Researcher: The target is corrinoid adenosyltransferase from Candidatus Cloacimonadota.

Target sequence: MSLTTKKGDQGKTSLYSGERVWKDNSRVKAYGTVDELDAFISDAKHLITHPSYFQLLEDIQKILARMMGQLATKTKTYPEPITIEEVKKLSEAIQILEEKTPLKGFVIPGSIVVSARLDICRTIARRAEREIITLARKEEVAPEILQYINRLSDFFFILARTLEAEAGAIKYLKTN

Starting minibinder: VDFEAMLRRLEELVEAGDSEEFGEAMAEFLDEFEKSGLSKSERREVVERAEKIWAAQYRAEQAR

Co-folded model of the target and the binder:
């Protein structure tokens, strides 16, 4: 089986709802950046030794797969849309980590390998948010998608800091 | 509607590289899914598999 298709060579791709569009279409840019984020989450999660944090990252990847499908659905209804429930669960995870890891000041990010990888995920999540906003200015995008991707950068930030704190490696912007 | 057969056809179209027919099959899948009376767990299973198949097609089209 070939891993590539001949049709991709002509600069087009299929949306989830079946339309053939140019690869630089705003929808393709949006879910393509979510796909990139998913790949970097995969990279980061293999450095995670905490089973609960690893599971949180895998659960997020499942939500991102749904988000990609929803962003790729133009003329029909996506069957499993992101809802407020996913946003609530992510917000709760953030709150738990923030309570566990009270920060003393402004942090210099990425002081250990795993936190540097999570900080990359954070910045890609911010870029994915910008691509989704660009799409949302032209076409309808569910508010829960925007809420989720916005919270996701906060999640990566606090998880990175939590792992640094556990390693004794948090570095603050000049406090001495 | 036999969703297992529809999903298997989508997989076959990805393997064959039939991008136009794949798009038509995806549109048909969504139409039949909307009309279905599947339970919540059945819906999730079917959609999750369709998501994976679509993602495989998308990634194949993004490859060199």
């Amino acid at each position: 089986m070939s891993l590539t298709t001949k049709k991709g060579d002509q600069g087009k791709t299929s949306l989830y709802s079946g339309e053939r569009v140019w690869k630089d279409n705003s929808r393709v840019k949006a879910y393509g950046t979510v796909d990139e984020l998913d790949a970097f989450i995969s990279d980061a999660k293999h450095l995670i030794t905490h089973p609960s944090y690893f599971q949180l990252l895998e659960d997020i990847q499942k939500i991102l797969a749904r988000m990609m499908g929803q962003l790729a659905t133009k003329t029909k209804t996506y069957p499993e849309p992101i809802t407020i429930e996913e946003v609530k669960k992510l917000s709760e995870a953030i709150q738990i980590l923030e309570e566990k890891t009270p920060l003393k000041g402004f942090v210099i990010p990425g002081s250990i390998v795993v936190s540097a990888r999570l900080d990359i995920c954070r910045t890609i999540a911010r870029r994915a948010e910008r691509e989704i906003i660009t799409l949302a200015r032209k076409e309808e995008v569910a508010p829960e998608i925007l809420q989720y991707i916005n919270r996701l950068s906060d999640f990566f930030f606090i998880l990175a800091r939590t792992l640094e704190a556990e390693a004794g490696a948090i570095k603050y912007l000049k406090t001495n | 509607v036999d969703f297992e057969a529809m999903l298997r056809r989508l997989e076959e179209l990805v393997e064959a590289g039939d991008s136009e027919e794949f798009g038509e099959a995806m549109a048909e899948f969504l139409d039949e899914f909307e009309k279905s009376g599947l339970s919540k767990s059945e819906r999730r299973e079917v959609v999750e598999r369709a998501e994976k198949i679509w993602a495989a097609q998308y990634r194949a089209e993004q490859a060199r």

Modeller: Every structure and binding effect here is computed, and none is measured.

Researcher: How should the binder variant Phe29Val/Arg44Tyr/Glu51Trp rank against the starting sequence?

Modeller: About level in predicted binding, so the start remains the parent sequence. In binder helix 3, Glu51 lies against target Arg66 and hydrogen-bonds to Tyr78. Tryptophan trades these for target Tyr16, Ala65 and Met68, while the other mutations remove only glancing contacts. Gains and losses may cancel.

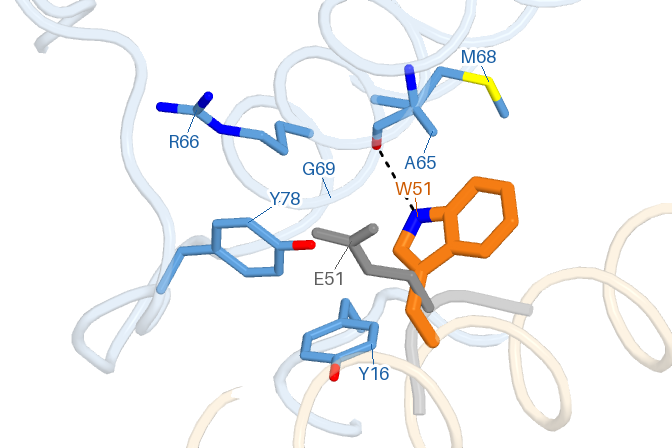
Glu51Trp near target Tyr16, Ala65, Met68 and Tyr78, with the old side chain gray, the new one orange and target residues blue. Throughout, dashed lines are the polar contacts of just the one model drawn; the text goes by what most predictions agree on, which may be fewer bonds.

Researcher: Does Glu51Leu make it a weaker binder?

Modeller: No, a stronger one in the predictions, and it becomes the parent sequence. Leucine gives up the hydrogen bond to target Tyr78 but nestles against Tyr16, Ala65 and Arg66. This patch probably suits a compact hydrophobic group better than a carboxylate, which is costly to bury.

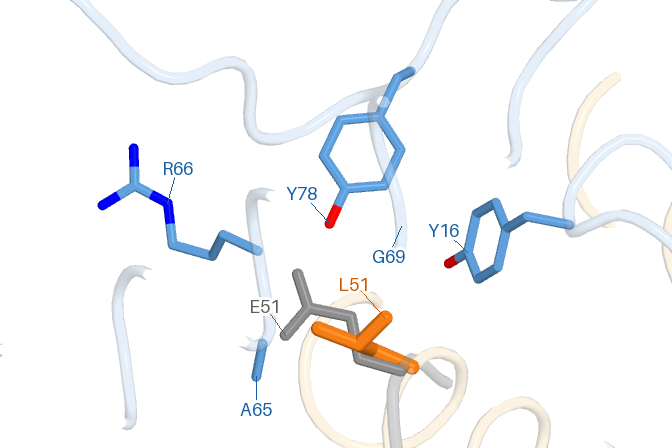
Glu51Leu with target Tyr16, Ala65, Arg66 and Tyr78.

Researcher: Does Phe33Trp do anything to binding?

Modeller: Not really, it's predicted to be neutral and isn't kept. Either ring, on binder helix 2, rests on target Pro79, and the larger one finds no new partner.

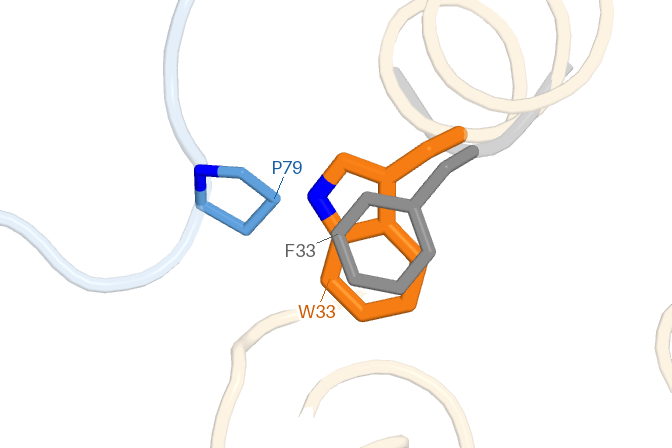
Phe33Trp beside target Pro79.

Researcher: I only have budget for improvements. Does Leu30Lys qualify?

Modeller: It doesn't; predicted binding falls sharply. Leu30, in binder helix 2, fits among target Tyr16, Ser17, Lys76 and Pro79, and lysine retains only Ser17. Lost hydrophobic packing and a positive charge near target Lys76 are likely causes. Leucine stays.

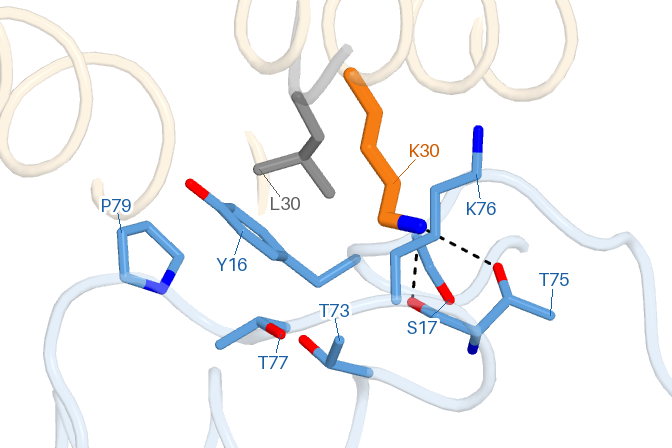
Leu30Lys with target Tyr16, Ser17, Lys76 and Pro79.

Researcher: Can you tell me whether Val47Asn improves or worsens binding?

Modeller: It improves predicted binding and joins the parent sequence. Asparagine, in binder helix 3, keeps valine's contacts with target Pro79 and Glu80 and adds hydrogen bonds to Tyr16 and Tyr78. A small amide seems well matched to those tyrosines. Binder Glu34 and Arg43 also gain hydrogen bonds to the target loop around Pro79.

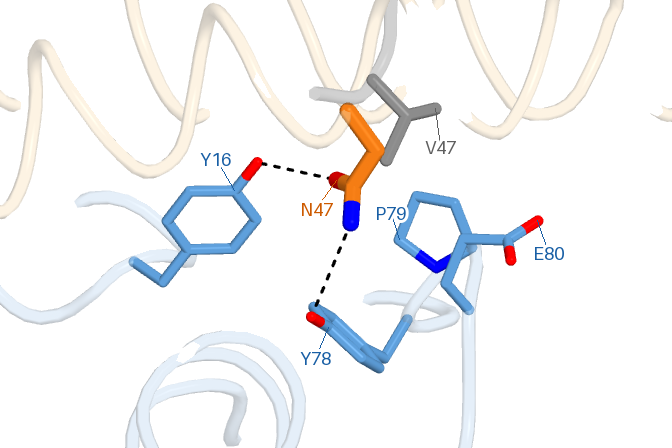
Val47Asn with target Tyr16, Tyr78, Pro79 and Glu80.

Researcher: Suppose Met26Leu were present. Would the binder be poorer?

Modeller: No, it's expected to bind about as well, and Met26 stays. Both side chains lean on target Tyr16 from helix 2. Leucine also reaches target Gly18, but binder Leu51 loses touch with target Arg66.

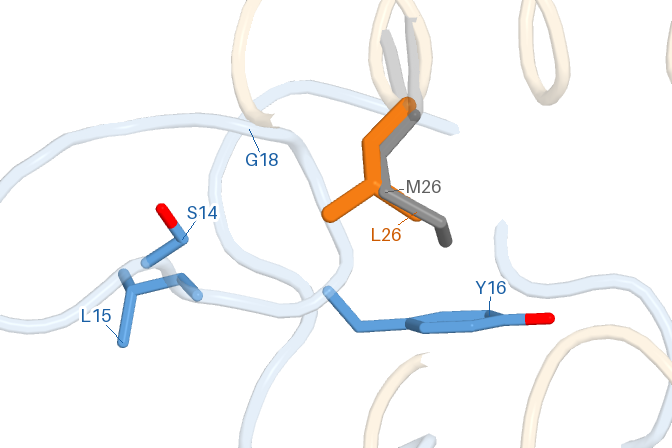
Met26Leu near target Tyr16 and Gly18.

Researcher: Where does Gly17Glu/Ser19Asn/Leu30Phe rank against the parent sequence?

Modeller: Below it in predicted binding, so it's dropped. Binder Glu17 finds no lasting partner, and Asn19 meets target Lys7 and Ser14. Phe30 gains target Thr73 and Thr77 but leaves Pro79, and binder Arg43 loses its hydrogen bond to that proline's backbone. This candidate alone can't assign the blame.

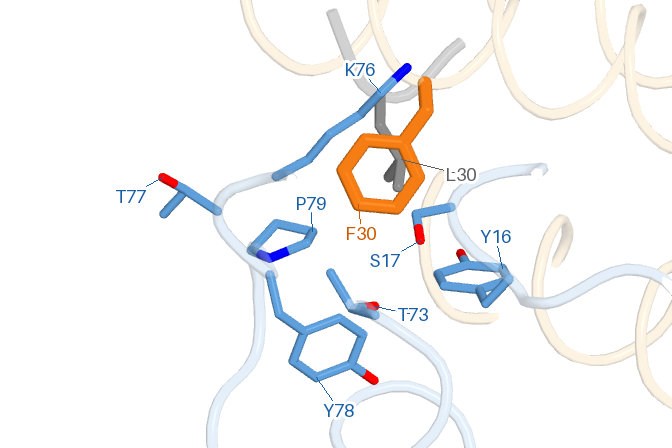
Leu30Phe with target Tyr16, Thr73, Thr77 and Pro79.

Researcher: Does Phe33Met weaken binding?

Modeller: No, it's predicted to strengthen it, and it enters the parent sequence. Methionine covers target Pro79 as phenylalanine does, and binder Arg43 now settles against that proline too. A flexible chain may fit here better than either ring, though the contacts explain little.

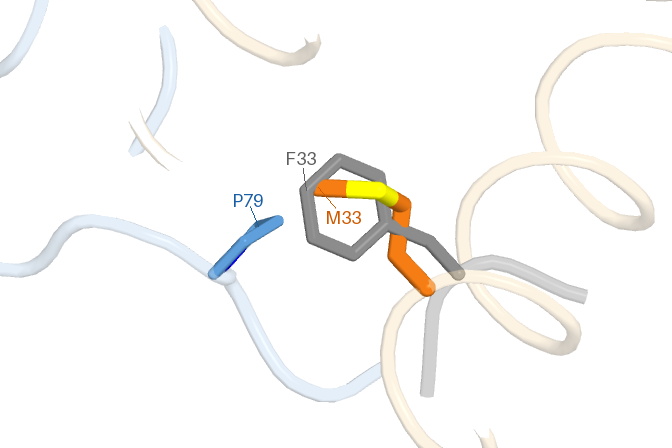
Phe33Met against target Pro79.

Researcher: Does Gly17Ala/Trp54Val/Arg64Ser affect binding at all?

Modeller: Yes, it's predicted to weaken it greatly, leaving no reliable bound arrangement, and it's discarded. Binder Gly17 and Arg64 only graze the target, whereas Trp54, in helix 3, hydrogen-bonds to the target's Ser14 backbone and sits among Leu15, Tyr16, Tyr31, Met68 and Ala72. Valine offers neither that bulk nor a side-chain donor, making it the likeliest cause, though it isn't isolated.

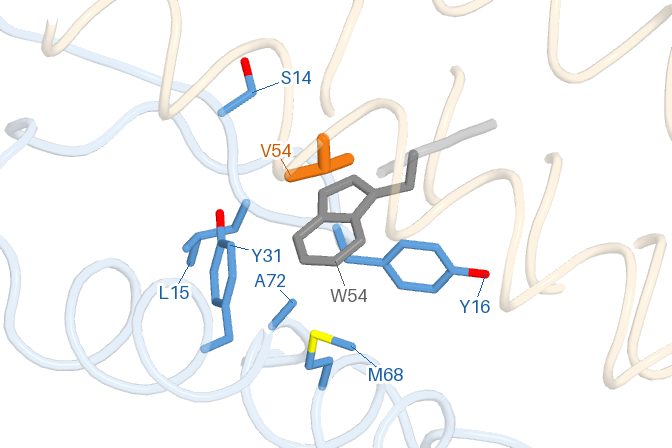
Trp54Val with target Ser14, Leu15, Tyr16, Tyr31, Met68 and Ala72.

Researcher: Does Glu15His earn a place in my budget?

Modeller: It doesn't; predicted binding is flat. In binder helix 1, glutamate brushes target Thr4, while histidine touches Met1. Contacts with this end of the target chain seem to matter little.

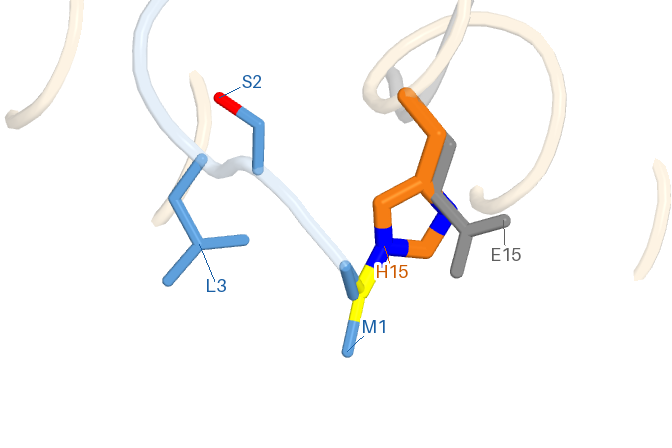
Glu15His near target Met1, Ser2 and Leu3.

Researcher: Is binding better or worse with Ser19Gly/Leu30Met/Gln62Met?

Modeller: Neither; the prediction looks neutral, and the parent sequence stands. Binder position 19 swaps contact with target Lys7 for a backbone hydrogen bond to Ser14. Met30 still holds target Tyr16, Lys76 and Pro79, suggesting a flexible hydrophobic chain is tolerated. Met62 rests on target Lys23 and Val28, which glutamine only skims.

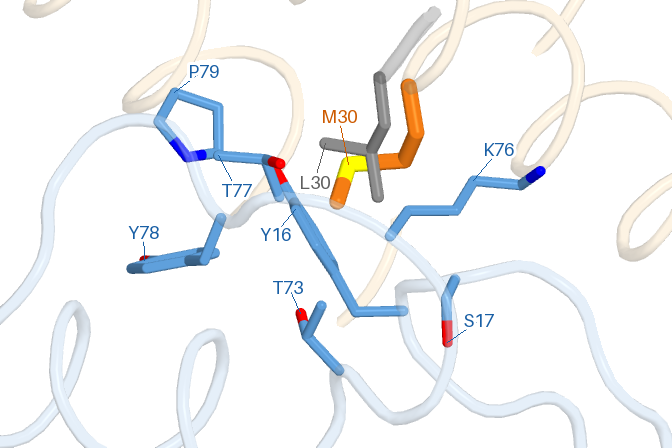
Leu30Met with target Tyr16, Lys76 and Pro79.

Researcher: Would Ala55Arg/Tyr58Phe/Gln62Met make a poorer binder?

Modeller: No, a better one by prediction, and these helix 3 mutations all enter the parent sequence. Where alanine has no lasting contact, Arg55 forms salt bridges with target Asp35 and Asp38 and lies along Met68. Phe58 keeps target Tyr31 and Asp35 and adds Gly32, while Met62 again meets Lys23 and Val28. Charge pairing is a plausible contributor, but no mutation can be credited alone.

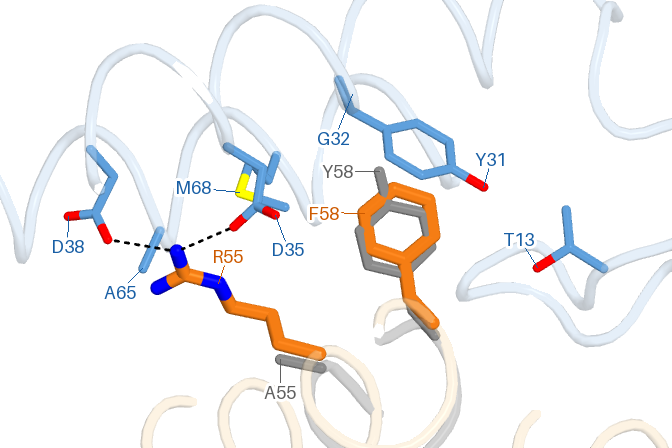
Tyr58Phe and Ala55Arg with target Tyr31, Gly32, Asp35, Asp38 and Met68.

Researcher: How does Gly23Ile/Phe58His/Arg64Val rank?

Modeller: Far below the parent sequence in predicted binding, so it's set aside. Binder Ile23 gains packing on target Ser14, Gly18 and Arg20, and Val64 on Gly8 and Asp9. His58 keeps target Tyr31 but leaves Gly32 and Asp35 for Thr13. Binder Trp54 also loses target Met68, and Arg59 its salt bridge to target Asp35. Together, the mutations may unseat helix 3.

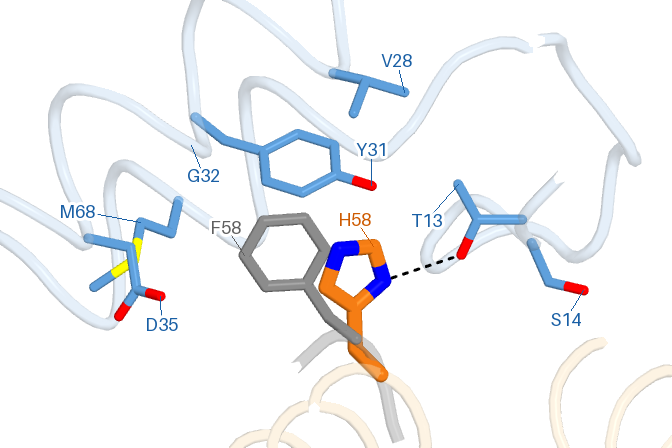
Phe58His with target Thr13, Tyr31, Gly32 and Asp35.

Researcher: Is the binder weaker with Arg44Gln?

Modeller: No, predicted binding is essentially unchanged, and Arg44 stays. Glutamine avoids the like charge of target Arg66, but binder positions 43 and 44 both lose salt bridges to target Glu80. The effects may offset each other.

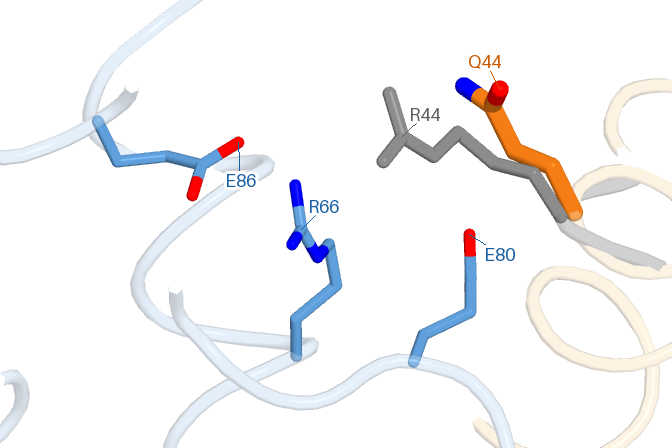
Arg44Gln with target Arg66, Glu80 and Glu86.

Researcher: Does Glu20Gln have any effect?

Modeller: Not really; it's modelled as neutral and left out. Either residue, in binder helix 2, only skims target Arg20, so the charge probably contributes little.

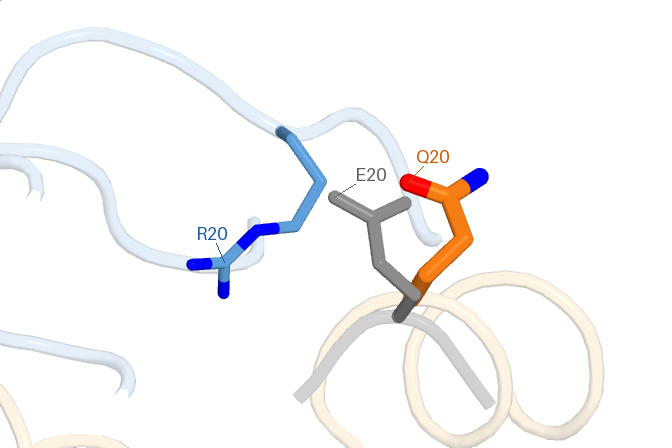
Glu20Gln near target Arg20.

Researcher: Is Leu30Phe by itself worth the budget?

Modeller: It isn't; predicted binding goes down, so leucine stays. The ring keeps leucine's partners and adds target Thr73, Thr77 and Tyr78. Yet binder Asp31 loses packing on target Lys76, and binder Glu34 its hydrogen bond to Thr77. The rigid ring may displace its neighbours, which could also explain the earlier candidate carrying it.

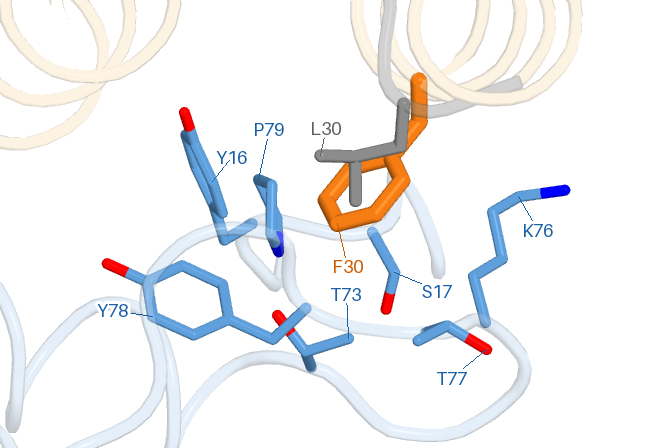
Leu30Phe with target Thr73, Lys76, Thr77 and Tyr78.

Researcher: Does Ala27Gly help or hurt?

Modeller: Neither, in the predictions, and it isn't adopted. Both residues make only faint contact from binder helix 2 with target Ser17 and Lys76, so the methyl group appears dispensable.

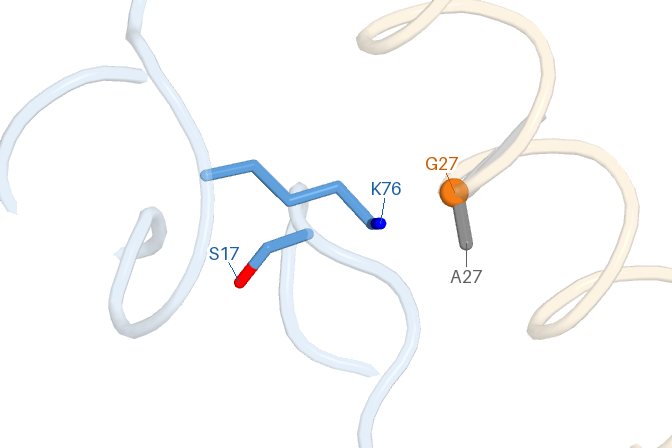
Ala27Gly near target Ser17 and Lys76.

Researcher: Suppose Glu34Gln were present. Would binding suffer?

Modeller: No, it's expected to be about as good, and Glu34 stays. The amide hydrogen-bonds to target Thr77 as the carboxylate does, so the charge seems unnecessary.

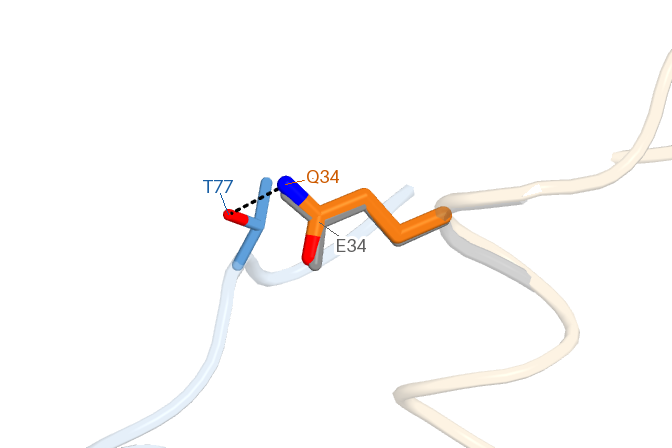
Glu34Gln beside target Thr77.

Researcher: Which design is best overall?

Modeller: The one carrying Phe33Met/Val47Asn/Glu51Leu/Ala55Arg/Tyr58Phe/Gln62Met, with a confidently modelled interface and far better predicted binding than the start.

Final sequence: VDFEAMLRRLEELVEAGDSEEFGEAMAEFLDEMEKSGLSKSERREVNERALKIWRAQFRAEMAR

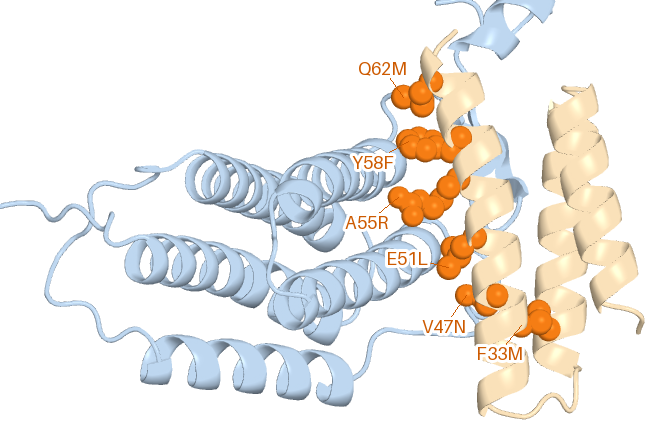
The final complex, with the target pale blue, the binder pale orange and side chains that differ from the start as orange spheres.

Researcher: What does this target want from a binder?

Modeller: The predictions favor hydrophobic packing around target Tyr16 and Pro79, from binder Leu30, Met33, Leu51 and the apparent anchor, Trp54. Among these, a small amide at binder position 47 can hydrogen-bond to target Tyr16 and Tyr78. Further along helix 3, they favor a combination of Arg55 and Arg59 facing target Asp35 and Asp38, Phe58 on target Tyr31, and Met62 on target Val28. Binder Asp31 and Glu61 pair with target Lys76 and Arg20 respectively, though neither is varied.

The predictions argue against lysine or phenylalanine at binder position 30 and, less certainly because other mutations accompany them, against shrinking Trp54 or placing histidine at 58. Extra contacts seem to offer little when they disturb the ones beside them.